Researcher: The target is a STAS-like domain-containing protein from Weeksellaceae: MIYNLMATLYIKDFSTTPGVRSRDEGPYSGEEFRNTILEPAIRESLKSGEKIKVVLDGTLGYATSFLEEVFGGIVRSFGYDNIKRLIEVVSIQRPYYIDDVNEYMNDAKNMGRAVR

The starting nanobody, numbered sequentially along its chain, is: DVQLVESGGGLVNPGGSLRLSCAASGRTYLTPAMGWFRQAPGKEREFVVAINRRGDTYDAVSLEGRFTISRDNAKNTVYLQINSLRPEDTAVYYCASRAFILPSSVQKPEAWKYWGQGTLVTVSS

Folding the sequences together gives this model.
């Protein structure tokens, strides 16, 4: 029997106090999370079809630049259609982050994309 | 820039127990998932057990639950408890770490980023 696999990734496991956009600006940045954790997982997800649920709850909050780097960044790297198929974003404690994330993904879709 | 150091290997009698340790250092927050593999002489590296940062475990079905992983986050250390040791458990045991466990790839050595040097477990007859 083959499961429809979905893995759950909590950003709080990376940091309960995520930083800002770039590695150069400080620790636990969106760039660091995207490059070292999320994008490698997406590359595996593309091959296997396994979906990833990204949970935002449990942190002290997010800079807009962190969220844009992460979620805009993966759309720019993999394309909007791939990300919508493979990634589910969850924010129950602060539902307004979902509006922000959707905005960043839509904006990144309109700026163009690259497939790696 | 993550270093993994295993310890606790040695010679044990069949039916005995052994606890291996793996201490992580460096930028460990980048690869918080940890696991154990083993390699017997003439065989390929085999998945044993893994644990994510949250404490969820992933076991190789064929090992009949004799291998238990646990972690101490304060020490950045994971442990492998091996019970009811058998001669076929003789192998070099390797600690490994990765960013995030995907069930579809947990048993694949190529999905793990950092590796220790290994610790030898010999089960005498």
């Amino acid at each position: 029997m083959i499961y429809n696999l979905m893995a759950t990734l909590y950003i709080k496991d990376f940091s309960t106090t995520p930083g800002v956009r770039s590695r150069d600006e400080g620790p636990y940045s969106g760039e660091e999370f995207r490059n070292t954790i999320l994008e490698p997982a997406i590359r595996e997800s593309l091959k296997s079809g396994e979906k990833i649920k990204v949970v935002l709850d449990g942190t002290l909050g997010y800079a807009t630049s962190f969220l844009e780097e992460v979620f805009g960044g993966i759309v720019r790297s993999f394309g909007y259609d791939n990300i919508k198929r493979l990634i589910e974003v969850v924010s129950i404690q602060r539902p307004y982050y979902i509006d922000d994330v959707n905005e960043y993904m839509n904006d990144a879709k309109n700026m163009g994309r690259a497939v790696r | 820039d993550v270093q993994l150091v295993e310890s606790g290997g040695g010679l044990v009698n069949p039916g005995g127990s052994l606890r291996l340790s793996c201490a992580a250092s460096g930028r460990t927050y980048l690869t918080p998932a940890m696991g154990w593999f083993r390699q017997a002489p003439g065989k390929e590296r085999e998945f044993v057990v893994a644990i994510n940062r949250r404490g969820d475990t992933y076991d190789a079905v064929s090992l009949e639950g004799r291998f238990t992983i646990s972690r101490d986050n304060a020490k950045n250390t994971v442990y492998l408890q091996i019970n009811s040791l058998r001669p076929e458990d003789t192998a070099v045991y390797y600690c490994a770490s990765r960013a995030f466990i995907l069930p579809s790839s947990v048993q694949k050595p190529e999905a793990w980023k950092y590796w220790g040097q290994g610790t030898l477990v010999t089960v005498s007859s």

Where does it sit?

Modeller: It lies across helices and a strand edge. Its CDR1 meets target Phe14, Tyr28, Glu32 and Thr36, and CDR2 meets Tyr10 and Asp13. CDR3 covers the strand from Ala7 to Leu9, helical Ile37, Ala41 and Glu44, and loop residue Glu50. All structures and binding outcomes here come from computation, not measurement.

Researcher: Each mutant is compared with the template, the best design so far. What about Phe100Leu + Ser104Gln + Ser105Thr in CDR3?

Modeller: Phe100 rests on target Ala7, Thr8 and Leu9, while Ser104 and Ser105 hydrogen-bond to target Glu50 and Glu44. The mutant is a far poorer predicted binder, with no reliable placement on the target. Three contact points change together, so the loss cannot be assigned to one.

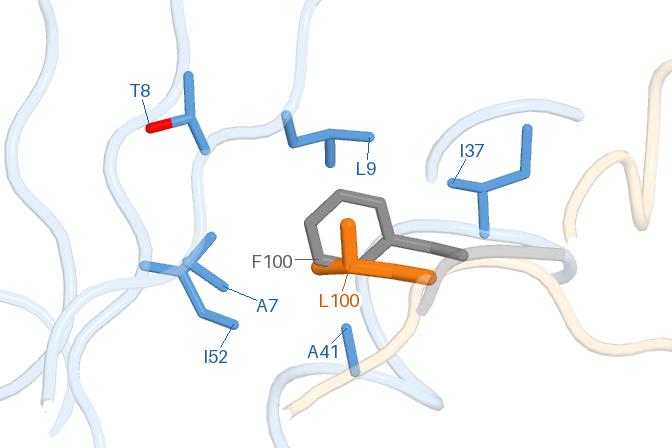
Phe100Leu near target Ala7, Thr8 and Leu9, with the old side chain gray, the new one orange and target residues blue. Each close-up shows one of several predicted models, with close polar atoms joined by dashes; the discussion ignores those that don't recur across predictions.

Researcher: And Arg27Ile + Phe100Gly?

Modeller: Arg27, in CDR1, forms a salt bridge with target Glu32 but also lies near the positive Arg23. Phe100 covers the strand. The pair is expected to reduce affinity sharply, and the pose becomes uncertain. Isoleucine cannot form the bridge and glycine has no side chain to bury; either could matter.

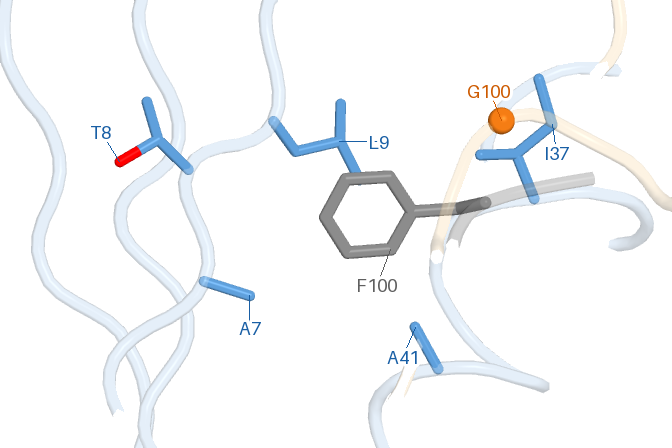
Phe100Gly, laid onto the template's pose, near target Ala7, Thr8 and Leu9.

Researcher: What does Pro103Lys do?

Modeller: Pro103 only grazes target Ala7 and Glu50. Lysine is expected to enhance affinity. It lies against target Leu5 and hydrogen-bonds through its backbone to Glu50, while binder Ser104 gains contact with target Ile2. Proline lacks a backbone NH, so replacing it plausibly frees the loop to make that bond. This mutant becomes the template.

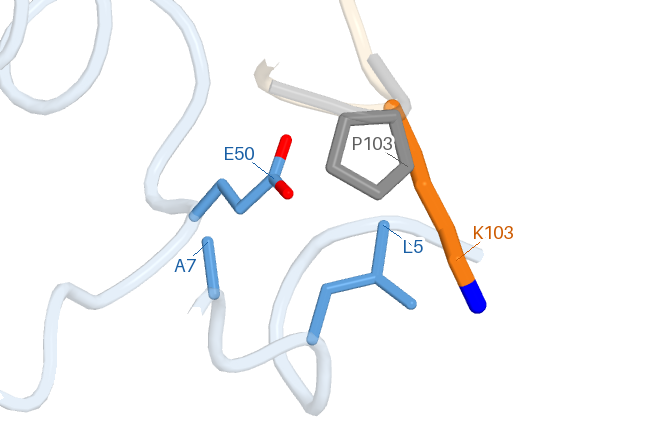
Pro103Lys beside target Leu5, Ala7 and Glu50.

Researcher: How does Tyr29Arg + Leu102Tyr + Lys103Val fare?

Modeller: Tyr29, in CDR1, nestles against target Phe14, Tyr28 and Glu32, hydrogen-bonding to the last. Leu102 touches target Ala41, Glu44 and Glu50, and Lys103 has its Leu5 and Glu50 contacts. Predicted binding is much worse, and no dependable complex emerges. Losing the aromatic contact in CDR1 may contribute, but so may either CDR3 substitution.

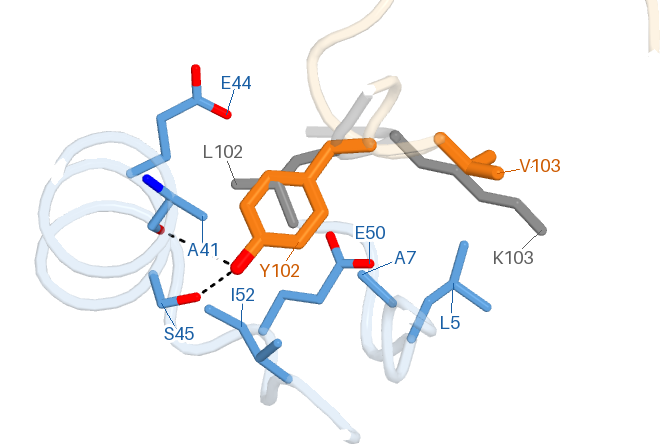
Leu102Tyr and Lys103Val near target Leu5, Ala41, Glu44 and Glu50.

Researcher: What about Arg53Lys + Phe100Tyr + Leu102Phe?

Modeller: Arg53, in CDR2, holds target Asp13 through a salt bridge and a hydrogen bond to its backbone. Phe100 is on the strand, and Leu102 on Ala41, Glu44 and Glu50. This is a better predicted binder, and all three substitutions carry forward.

Phe102 keeps leucine's contacts and adds target Ala7, Ser45 and Ile52. Tyr100 touches Leu9 and Ala41, hydrogen-bonding to the Ala41 backbone. Lys53 still touches Asp13 but loses the polar bonds. Binder Pro32 also reaches Asp13, while Ser104 loses a hydrogen bond to target Ser48. Fuller filling of the space between strand and helix is a plausible reason, though no substitution is isolated.

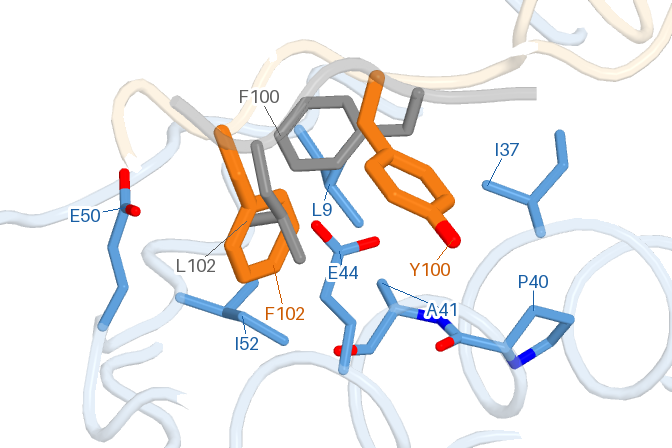
Leu102Phe and Phe100Tyr among target Leu9, Ala41, Glu44, Glu50 and Ile52.

Researcher: And Gln107Tyr, further along CDR3?

Modeller: Gln107 has no lasting contact with the target. The substitution is expected to reduce affinity. Tyrosine finds no steady partner either, and binder Pro32 loses its contact with Asp13. Any effect is presumably indirect, since the local contacts do not explain it.

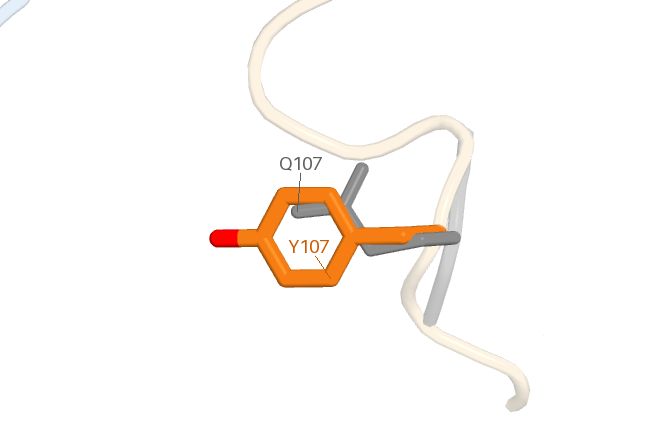
Gln107Tyr, with no target residue close enough to be drawn.

Researcher: What happens with Tyr100Ser + Phe102Tyr?

Modeller: Tyr100 lies on target Leu9 and Ala41, and Phe102 sits between Ala7, Ile52 and the helix. Predicted affinity falls steeply, leaving no trustworthy pose. Serine gives up most of the side chain at 100, and tyrosine brings a hydroxyl into a partly nonpolar recess. Either could be responsible.

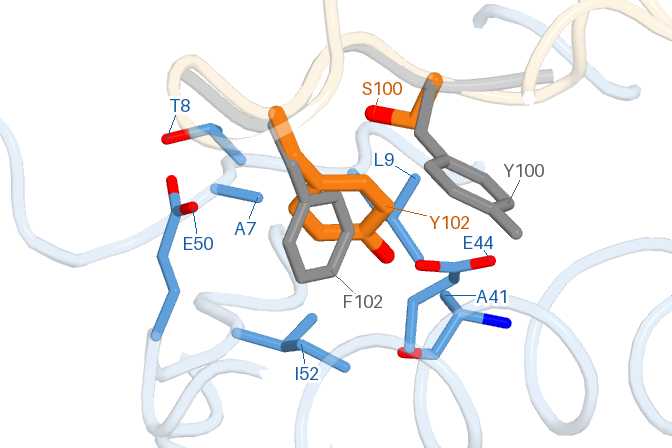
Phe102Tyr and Tyr100Ser near target Ala7, Leu9, Ala41 and Ile52.

Researcher: How about Arg54Trp + Tyr100Met?

Modeller: Arg54, in CDR2, leans on target Tyr10 and forms a salt bridge with Asp13, close to the like-charged Lys12. Tyr100 has its Leu9 contact and its bond to Ala41. Together the substitutions are expected to enhance affinity, giving a new template.

Trp54 touches Tyr10, Lys12 and Asp13 and hydrogen-bonds to Asp13. Met100 runs along Ala7, Thr8 and Leu9. Binder Ala99 loosens from target Ile37, and Phe102 from Ser45. Flexible methionine may follow the strand better, or removing the repulsion from Lys12 may help; this mutant cannot separate the two.

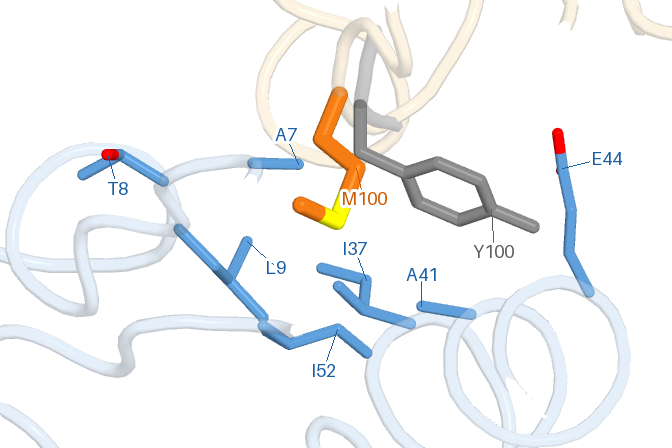
Tyr100Met beside target Ala7, Thr8, Leu9 and Ala41.

Researcher: What does Phe102Glu do?

Modeller: Phe102 now contacts target Ala7, Ala41, Glu44, Glu50 and Ile52. Glutamate makes a much poorer predicted binder that cannot be placed with confidence. It probably sacrifices nonpolar contact while putting a negative charge between two target glutamates.

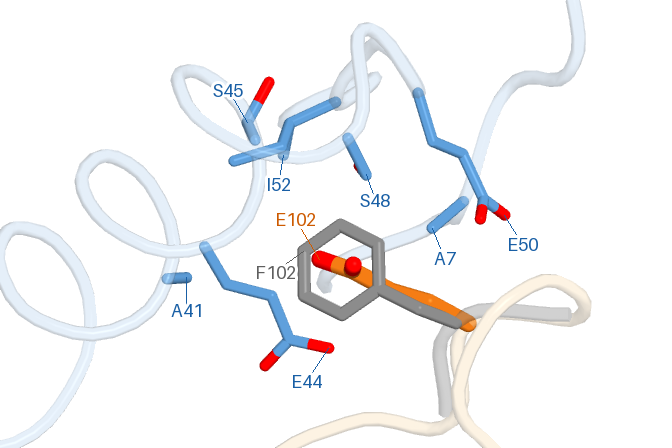
Phe102Glu, laid onto the template's pose, near target Ala41, Glu44, Glu50 and Ile52.

Researcher: And Arg27Lys + Trp54Tyr + Phe102Leu?

Modeller: Arg27 pairs with target Glu32, Trp54 covers Tyr10, Lys12 and Asp13, and Phe102 occupies its recess. The combination is expected to reduce affinity greatly.

Lys27 keeps the salt bridge but comes near target Arg23. Tyr54 retains Tyr10 and Asp13 but not Lys12, and Leu102 touches only Ala7 and Glu50. New contacts from binder Leu30 to Glu32, Lys53 to Asp13 and Ala99 to Ile37 do not compensate. An underfilled recess is a plausible cause, though the other substitutions may share the blame.

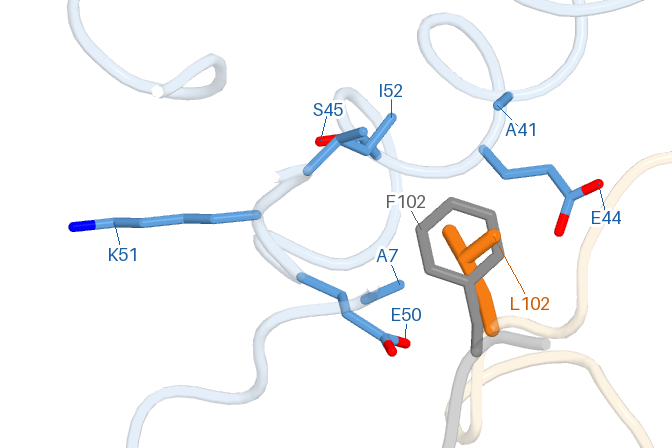
Phe102Leu near target Ala7, Ala41, Glu44, Glu50 and Ile52.

Researcher: What about Phe102Ile alone?

Modeller: It replaces the ring spanning target Ala7, Ile52 and the helix. Predicted binding drops heavily, with no settled pose. Being hydrophobic is apparently not enough: isoleucine is shorter, branches next to the backbone, and may not reach as deep.

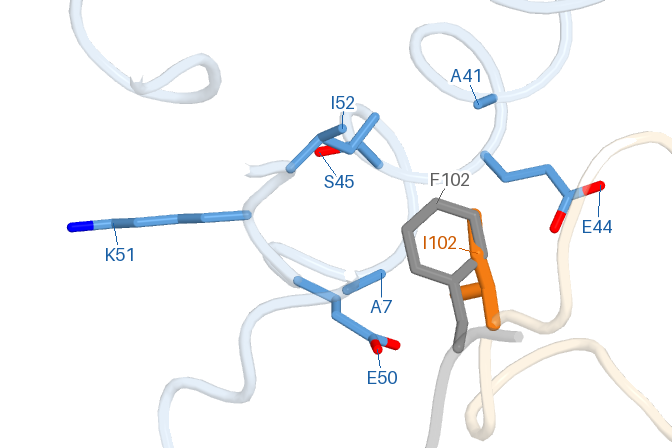
Phe102Ile near target Ala7, Ala41, Glu50 and Ile52.

Researcher: And Phe102Tyr alone?

Modeller: This adds a hydroxyl to the same ring, which touches target Ala41 and Ile52 among others. The result is a far poorer predicted binder with an uncertain pose. A rigid ring may be unable to steer its hydroxyl toward room or a bonding partner. That could also account for much of the loss in both earlier mutants containing Tyr102.

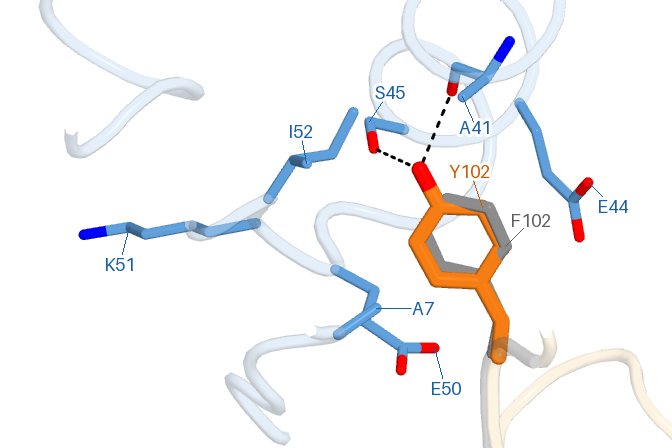
Phe102Tyr near target Ala7, Ala41, Ser45 and Ile52.

Researcher: How does Arg98Gly + Ala99Gly + Ser104Ala fare?

Modeller: Arg98 forms a salt bridge with target Glu44, Ala99 brushes Ile37, and Ser104 hydrogen-bonds to Glu50 through both backbone and side chain. A large reduction in affinity is expected, and no reliable arrangement is found. Two side-chain partners for the glutamates disappear, and adjacent glycines may slacken CDR3. Their separate effects are unknown.

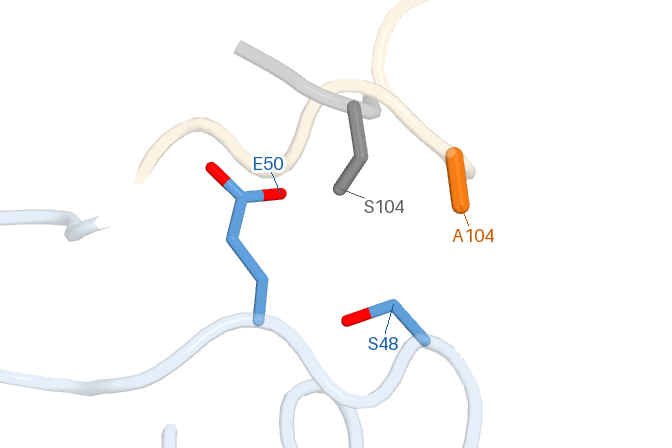
Ser104Ala beside target Ser48 and Glu50.

Researcher: What about Leu30Phe + Ile101Val + Phe102Pro?

Modeller: Leu30 only skims target Glu32, Thr36 and Ile37, and Ile101 skims Ala7, whereas Phe102 is well seated in its recess. The mutant is a much poorer predicted binder, without a credible pose. Proline is the likeliest suspect, as it removes the aromatic ring and constrains the backbone, but it is not tested alone.

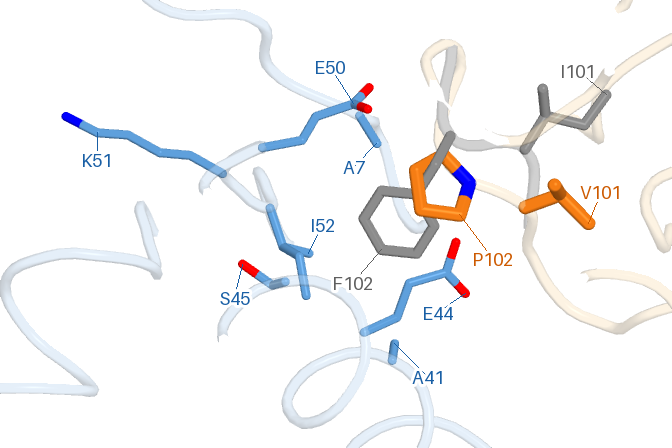
Phe102Pro and Ile101Val, laid onto the template's pose, near target Ala7, Ala41 and Ile52.

Researcher: What does Phe102Arg do?

Modeller: The outgoing ring touches target Glu44 and Glu50 as well as Ala7, Ala41 and Ile52. Arginine is expected to reduce affinity, though less severely than glutamate, isoleucine or tyrosine.

It reaches Ala7 and Ile52, forms salt bridges with both glutamates, and hydrogen-bonds to Ser45 and the backbones of Ala41 and Glu50. Binder Ser104 gains contact with Glu50, but Lys103 loses its backbone bond there. Length and flexibility probably let arginine find partners, yet these may not repay the cost of stripping water from its charge.

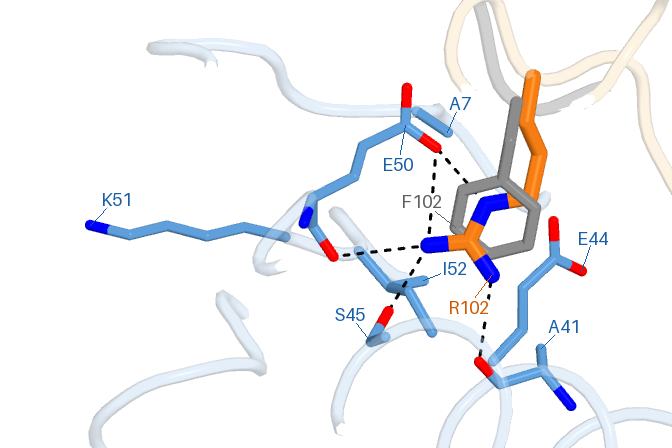
Phe102Arg among target Ala41, Glu44, Ser45, Glu50 and Ile52.

Researcher: And Trp54Arg, which restores the original residue?

Modeller: Trp54 covers target Tyr10, Lys12 and Asp13, hydrogen-bonding to Asp13. The reversion yields a better predicted binder and becomes the template. Arg54 rests on Tyr10 and regains its salt bridge with Asp13, which seems to outweigh the nearby Lys12. This also points to Tyr100Met as the source of the earlier paired gain.

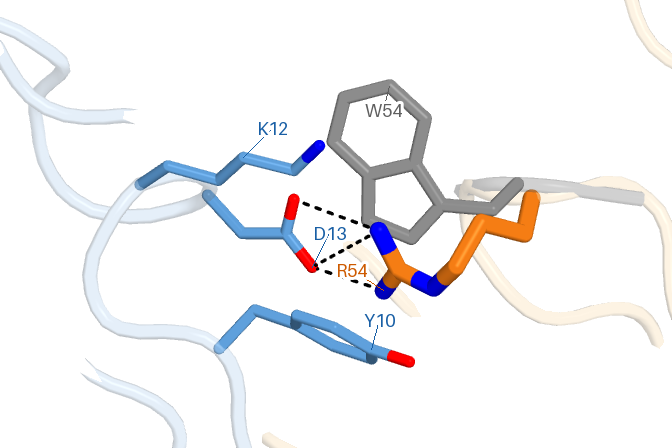
Trp54Arg beside target Tyr10, Lys12 and Asp13.

Researcher: What about Phe102Val + Ser104Gln?

Modeller: Phe102 fills the space between target Ala7, Ala41 and Ile52, and Ser104 bonds to Glu50. Predicted affinity is far lower, and the placement is unreliable. Valine probably falls short as isoleucine does, and glutamine may be too long to reproduce serine's bond.

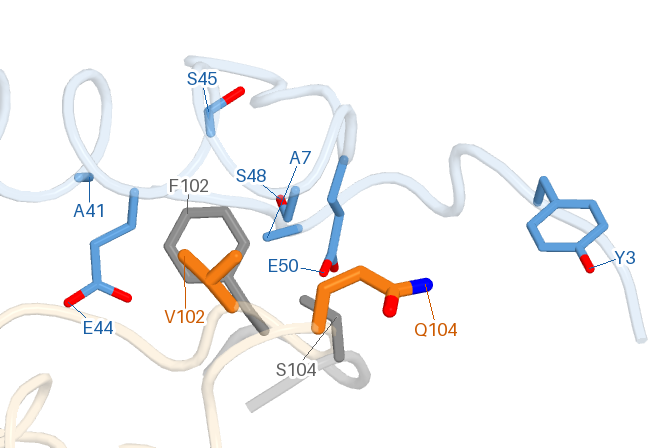
Phe102Val and Ser104Gln near target Ala7, Ala41, Ser48 and Glu50.

Researcher: Which design is best overall?

Modeller: The template with Arg54 restored, which differs from the start by Arg53Lys + Phe100Met + Leu102Phe + Pro103Lys. It is a far better predicted binder, with a confidently modelled interface.

Its sequence is: DVQLVESGGGLVNPGGSLRLSCAASGRTYLTPAMGWFRQAPGKEREFVVAINKRGDTYDAVSLEGRFTISRDNAKNTVYLQINSLRPEDTAVYYCASRAMIFKSSVQKPEAWKYWGQGTLVTVSS

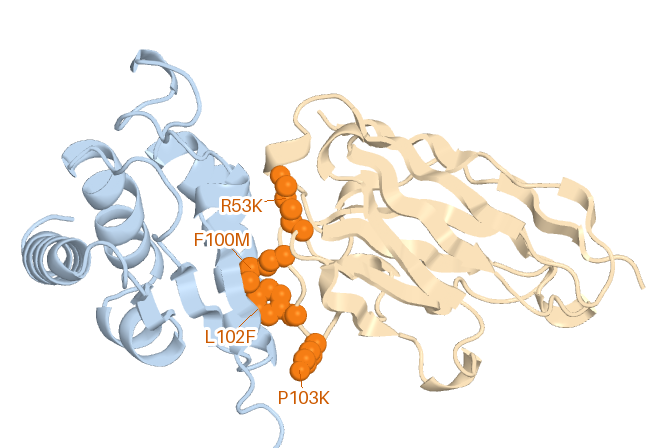
The final complex, with the target pale blue, the binder pale orange and side chains that differ from the start as orange spheres.

Researcher: So what does this target want from a binder?

Modeller: The predictions favor a nonpolar CDR3 core edged by polar partners for the target's acidic residues. Phe102 suits the recess between target Ala7, Ala41 and Ile52, and flexible Met100 follows Ala7 to Leu9 and reaches Ile52. Lysine is preferred to proline at 103, touching Leu5 and bonding to Glu50 through its backbone. Arginine is preferred to tryptophan at 54, facing Tyr10 and Asp13.

The best model also pairs binder Arg27 and Tyr29 with target Glu32, Pro32 and Lys53 with Asp13, Arg98 and Ser105 with Glu44, and Ser104 with Glu50, although none is tested alone. The predictions disfavor charge, a ring hydroxyl or a short branched side chain at 102, tyrosine at 107, and combinations that strip away the side chain at 100 or the partners of the target's glutamates.